Side-chain replacements in a minibinder against Csm2

A site that mixes exposed hydrophobic side chains with charges of both signs poses a chemical problem: a binder must cover the nonpolar surface without stranding the charges beside it. Here that site lay mainly along the N-terminal helix and flanking loops of the CRISPR system Cms protein Csm2 from Limnoraphis robusta.

Target sequence: MANLTRKIVITITDPEKQRTLKSYPIRNLVKDMEAFGQFLKEGGLKTNQIRKFLDAVNNIKIKLNLEIKDKGEKDKGEDAAILISDCPKIDAELVLLKQKIAYASARQNAVKPLKEVMDAAIDKVQDSEDFERFFQMVESIIAYHKYAGGE

Starting minibinder, 73 residues: NAELEGFSEEERERVYELYDKRRDELFEAFEEAFGGDDDENDEEFYAAFDALTRVMFRLVVQEVREEIAAAQQ

Here is the predicted structure of the unmutated complex.
């Protein structure tokens, strides 16, 4: 557990298995997020702090889903992945998200492990499928953070 | 991944299963030898670890190829 943050970061960034976030193996994701949520709780990260982060991610998800609808209105299905680089406003929102967590991390040491994992994950978001995996990661961290604590 | 050309899906899964195990073992040894709380965000730590895992991946692929060849004897 001492270097759990590093282990998750190398899983996200492993050049031999994961080119972008959507290839994060689901079995490892669940196991890693369970352990990481508990670790964050024990490190003092409070529920309201992490919920503010989820709210920001959810707002980006809503905006991205609108972009998918606008770009995917052809005879093909609406579920086609789109590149984040083709959505400069969404790309900017992800950069701003990194800045938001960096600011929180500078004020509170309990945020620092979350910042490391979120920075690595955001850097691996290249298309809308990657973003969906990122959203699943954030949801799982919060669920297991809540599960671990009665505080 | 080009190293896995010619492998069945089952054989590729075996490669990744063995790689994951060896990478976890490597991480523990590497962290013990070169890691520490002060070095948690060290880019040199991650770059060196990544380089070692690339070599190890090729060794794992070769190990699985040899297992397949031996089983066909």
């Amino acid at each position: 557990m001492a270097n759990l943050t590093r282990k998750i970061v190398i899983t996200i960034t492993d050049p031999e298995k994961q080119r972008t976030l959507k290839s994060y193996p689901i079995r490892n994701l669940v196991k890693d997020m369970e352990a990481f949520g508990q670790f964050l709780k024990e490190g003092g990260l409070k529920t309201n702090q992490i919920r503010k982060f989820l709210d920001a991610v959810n707002n980006i998800k809503i905006k991205l889903n609108l972009e998918i609808k606008d770009k995917g209105e052809k005879d093909k299905g609406e579920d086609a992945a789109i590149l984040i680089s083709d959505c400069p406003k969404i790309d900017a929102e992800l950069v701003l998200l990194k800045q938001k967590i960096a600011y929180a991390s500078a004020r509170q040491n309990a945020v620092k492990p979350l910042k490391e994992v979120m920075d690595a994950a955001i850097d691996k978001v290249q298309d809308s499928e990657d973003f969906e995996r990122f959203f699943q990661m954030v949801e799982s961290i919060i669920a297991y953070h809540k599960y671990a604590g009665g505080e | 991944n080009a190293e896995l050309e010619g492998f069945s899906e089952e054989e590729r899964e075996r490669v990744y299963e063995l790689y994951d195990k060896r990478r976890d073992e490597l991480f523990e040894a590497f962290e013990e030898a070169f890691g520490g709380d002060d070095d948690e965000n060290d880019e040199e730590f991650y770059a060196a670890f990544d380089a070692l895992t690339r070599v190890m991946f090729r060794l794992v692929v070769q190990e699985v190829r040899e297992e397949i060849a031996a089983a066909q004897q």

All structures and outcomes were computed rather than measured, so every effect on binding is a prediction. At each step, a script made one or more replacements in the template, meaning the best design up to that point.

Step 1. Y46→Q replaced a tyrosine in the binder's second helix that lay against target R6, V9 and I10. The variant ranked lower and was dropped. It had no reliable bound pose, perhaps because glutamine could not cover this largely nonpolar patch as a ring did.

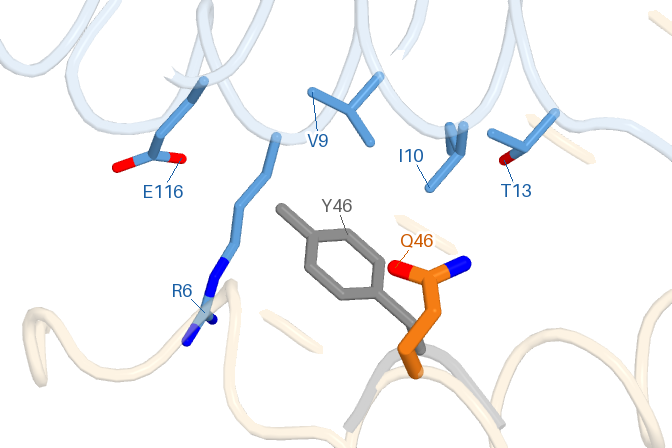
Y46→Q overlaid on the template's pose, with the old side chain gray, the new one orange, and target R6, V9, I10, T13 and E116 blue. Only one of the repeated predictions is pictured each time, with dashes for its possible hydrogen bonds; the text follows the consensus of the predictions, so the two can differ.

Step 2. Y19→S, F27→V and F57→Y altered three binder aromatics. In the first helix, Y19 had hydrogen-bonded to target D14 and touched E16 and K17, while F27 had covered target R6, K7 and I10. F57, in the second, had rested on target E16. The modelled interface deteriorated, and the template was retained. Placement became uncertain; losing two rings plausibly cost packing, but no single replacement could be blamed.

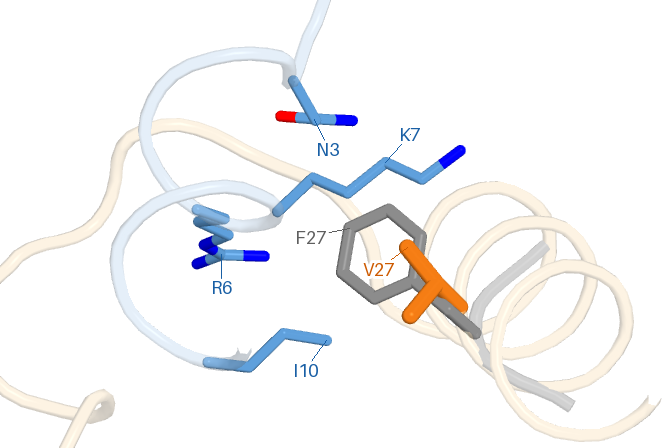
F27→V overlaid on the template's pose near target N3, R6, K7 and I10.

Step 3. T53→S removed a methyl group from a second-helix residue with no persistent target contact. This was predicted to be advantageous, and the variant became the template. Serine made no lasting contact either, so the contacts did not explain the gain.

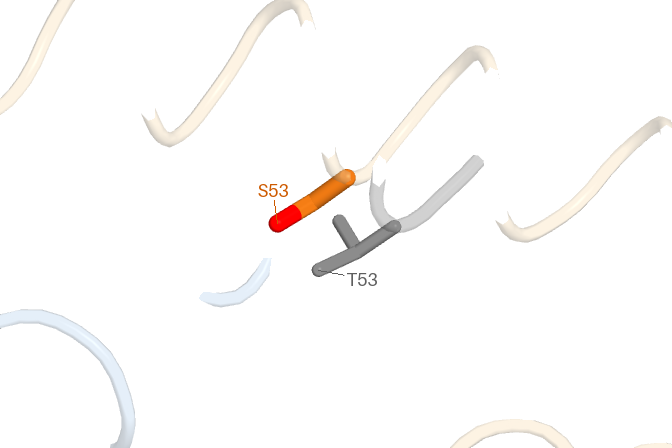
T53→S, with no target residue close enough to draw.

Step 4. D20→H and D42→R replaced two binder acids. D20, in the first helix, had formed a salt bridge with target K17; D42, in the second, had paired with target R6 while lying near the like-charged E116. The variant ranked far lower and was discarded. No dependable pose emerged. Both ion pairs were presumably lost, and the new arginine may have repelled target R6.

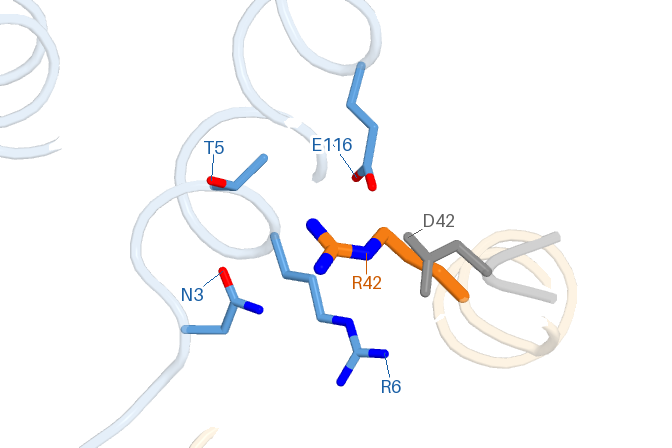
D42→R overlaid on the template's pose near target N3, T5, R6 and E116.

Step 5. Y16→A and R54→D changed one residue in each binder helix. Y16 had hydrogen-bonded to the backbone of target E16 and leaned on K17, and R54 had touched target P15. The pair was predicted to diminish binding sharply and was not kept. The binder could not be placed reliably. Loss of the tyrosine's contacts, or a new acid near target E16, could have been responsible.

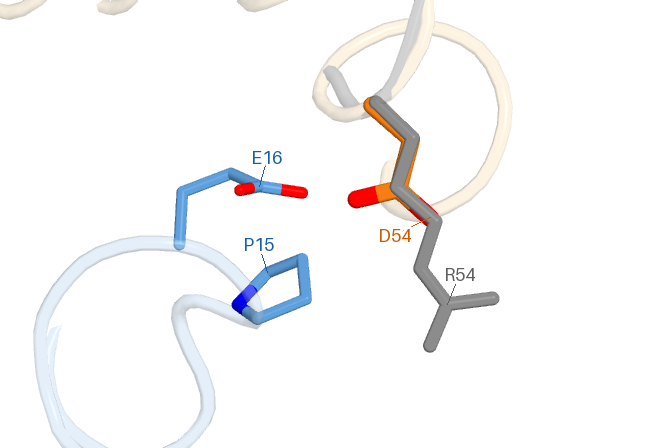
R54→D overlaid on the template's pose beside target P15 and E16.

Step 6. D20→W and R54→L put hydrophobic side chains in place of the binder's partners for target K17 and P15, respectively. The modelled interface deteriorated severely, leaving the template unchanged. New contacts could not be assigned. Tryptophan's inability to form a salt bridge offered one explanation, although the leucine may have contributed.

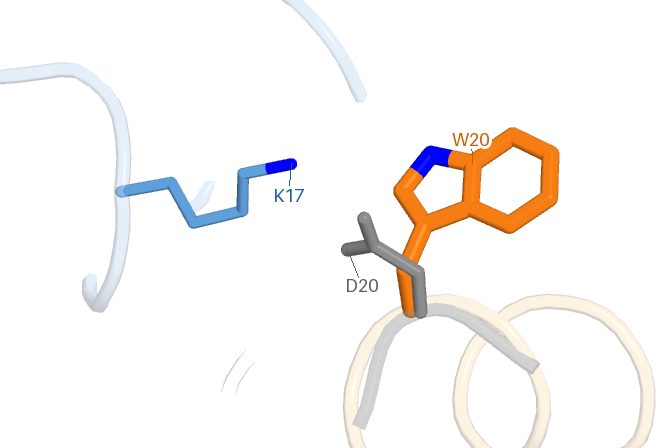
D20→W overlaid on the template's pose beside target K17.

Step 7. D20→F alone replaced the aspartate paired with target K17. It was expected to reduce affinity greatly and was rejected. With no trustworthy pose, the likeliest inference was that a ring could not substitute for a carboxylate beside this lysine, consistent with the histidine and tryptophan variants.

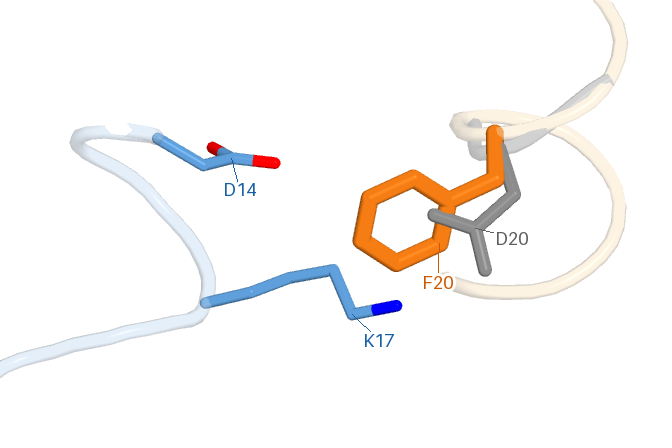
D20→F overlaid on the template's pose near target D14 and K17.

Step 8. Y46→Q recurred, now in the template carrying S53, where the tyrosine contacted target R6, V9 and I10 and also hydrogen-bonded to E116. The replacement was predicted to be highly damaging and was left out. Again no pose was well defined. Glutamine can form hydrogen bonds, but probably lacked the reach and flat surface to fill both roles.

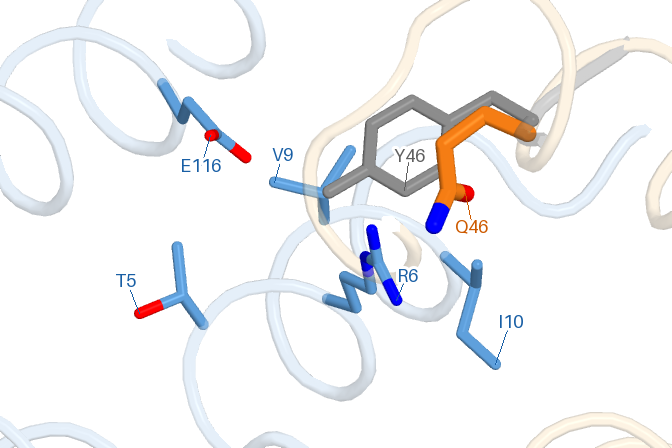
Y46→Q overlaid on the template's pose near target T5, R6, V9, I10 and E116.

Step 9. F27→I exchanged the ring lying across target R6, K7 and I10 for a branched aliphatic group. The design ranked far lower, so F27 stayed. Its binding geometry was uncertain. Hydrophobicity alone appeared insufficient: isoleucine, like the earlier valine, may have been too short to span this surface.

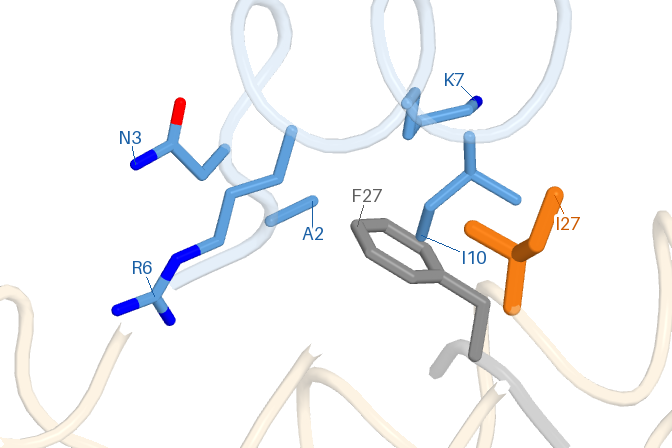
F27→I with target A2, N3, R6, K7 and I10.

Step 10. F34→Y added a hydroxyl to a first-helix residue lacking regular target contact, and D42→N neutralized the acid between target R6 and E116. The modelled interface improved, and both entered the template. N42 hydrogen-bonded to target R6 and E116, while Y34 only grazed R6. Elsewhere, binder D24 gained a salt bridge to target K7, and S53 met target P15. An amide plausibly suited both neighbouring charges better than an acid, though its contribution was not isolated.

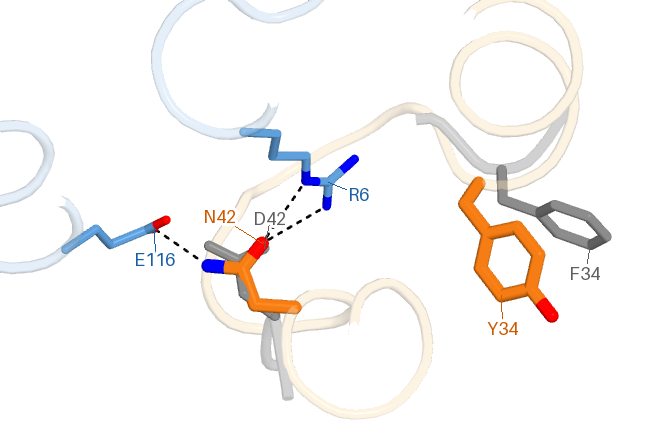
D42→N and F34→Y with target R6 and E116.

Step 11. E31→M replaced a first-helix glutamate that touched target N3 and formed a salt bridge with R6. The change was expected to reduce affinity and was not adopted. Methionine lay against both target residues, suggesting that nonpolar contact did not compensate for the missing carboxylate.

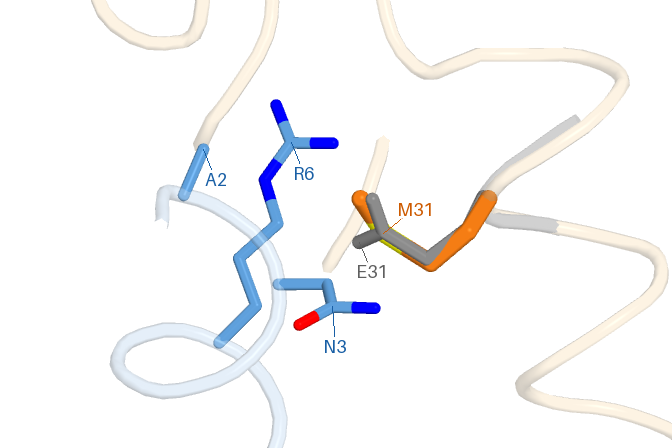
E31→M with target A2, N3 and R6.

Step 12. E31→D shortened that same partner of target N3 and R6 by one methylene. This was predicted to boost binding and was carried forward. D31 contacted target A2 and hydrogen-bonded to the backbone of N3; the salt bridge disappeared, as did the contact between binder S53 and target P15. Together with the methionine result, this suggested that a well-placed polar interaction mattered more than that particular ion pair.

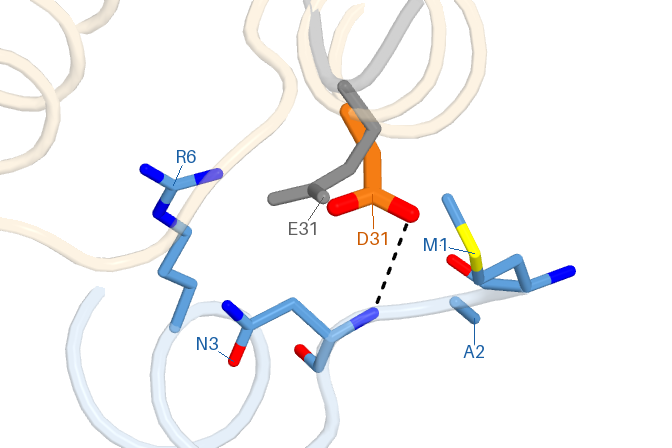
E31→D with target M1, A2, N3 and R6.

Step 13. R23→Q removed a first-helix arginine that lay along target I10 and D14, hydrogen-bonding to the backbone of the former and forming a salt bridge with the latter. The variant ranked far below the template and was set aside. No credible pose remained, probably because the shorter, neutral glutamine could not reproduce these combined interactions.

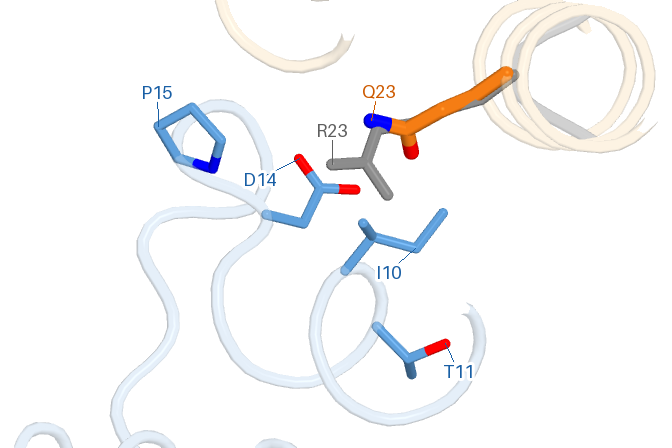
R23→Q overlaid on the template's pose near target I10, T11, D14 and P15.

Step 14. D31→E lengthened the binder acid contacting target A2 and N3, while Y46→F removed the hydroxyl bonded to target E116 but kept the ring that had covered R6, V9 and I10. The combination was predicted to be severely damaging, and the template stood. The pose was unresolved. Because E31 had supported a defined interface before step 12, the lost hydroxyl was the likelier main cause.

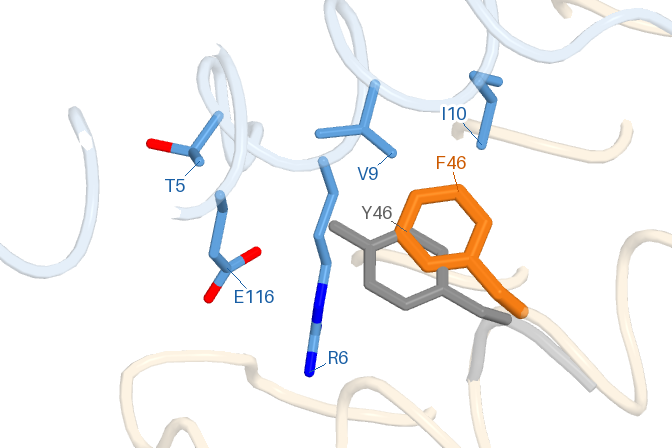
Y46→F overlaid on the template's pose near target T5, R6, V9, I10 and E116.

Step 15. A33→K, G36→A and D37→S altered the end of the binder's first helix and the following loop. A33 had made no consistent contact, the G36 backbone had hydrogen-bonded to target R6, and D37 to target N3. The variant ranked higher and became the template. K33 remained unengaged, A36 brushed target R6, and S37 kept the bond to N3. Binder N41 and the backbone of G35 gained hydrogen bonds to target R6. The loop may have settled more favorably around that arginine, but credit could not be apportioned.

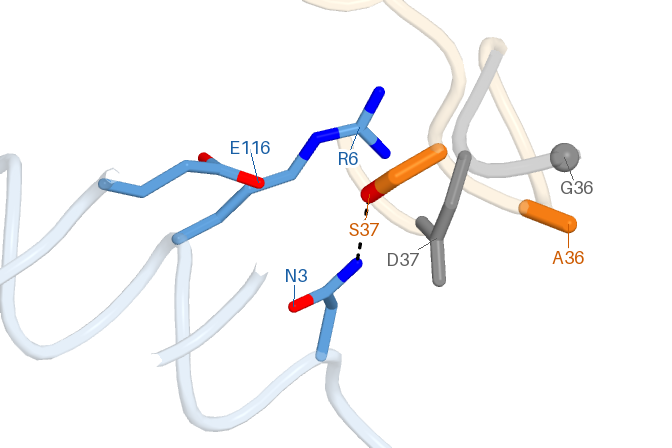
D37→S and G36→A with target N3, R6 and E116.

Step 16. A71→P changed a second-helix residue with no sustained target contact. It was predicted to be tolerated, ranking about the same, and the template was kept. Proline also made no stable contact. It usually disrupts helices, but so near the C-terminus it probably had little to disturb.

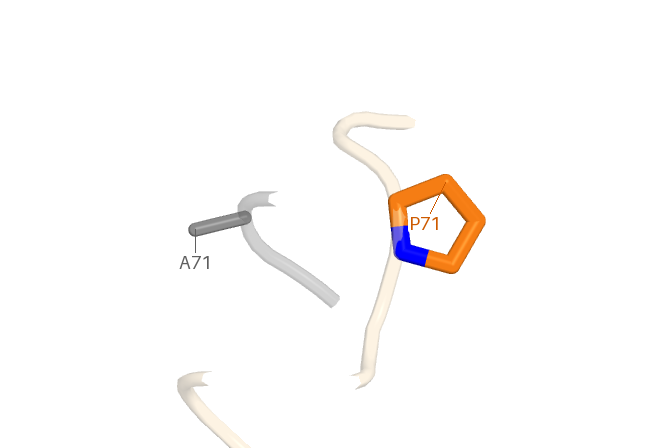
A71→P with the template overlaid on the new pose and no target residue close enough to draw.

The best design came from step 15 and carried E31→D, A33→K, F34→Y, G36→A, D37→S, D42→N and T53→S. It ranked far higher than the starting design, and its interface was predicted with confidence.

Final sequence: NAELEGFSEEERERVYELYDKRRDELFEAFDEKYGASDDENNEEFYAAFDALSRVMFRLVVQEVREEIAAAQQ

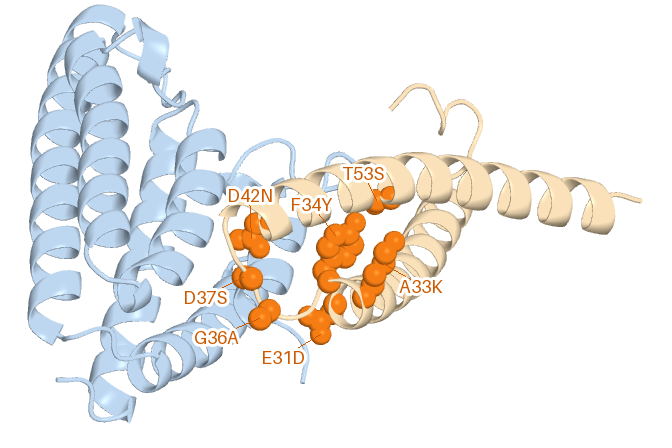
The final complex, with the target pale blue, the binder pale orange, and side chains differing from the start as orange spheres.

Overall, the predictions favored aromatic cover for the target's helix, bordered by matched charges. On the binder, that meant phenylalanine at 27 over target R6, K7 and I10, tyrosine at 46 over R6, V9 and I10 with its hydroxyl reaching E116, arginine at 23 for target D14, and aspartate at 20 for target K17. Binder Y16, Y19, R54 and F57 lined the target loop from D14 to K17, although they were only ever replaced in combinations.

Near the target's N-terminus, the predictions favored compact hydrogen-bonding groups: aspartate at binder position 31 and, on evidence from combined replacements, asparagine at 42 and a loop offering its backbone to target R6. The changes they argued against were shrinking the rings at 27 and 46, probably removing the hydroxyl at 46, neutralizing R23, and trading the acids at 20 or 31 for hydrophobic side chains.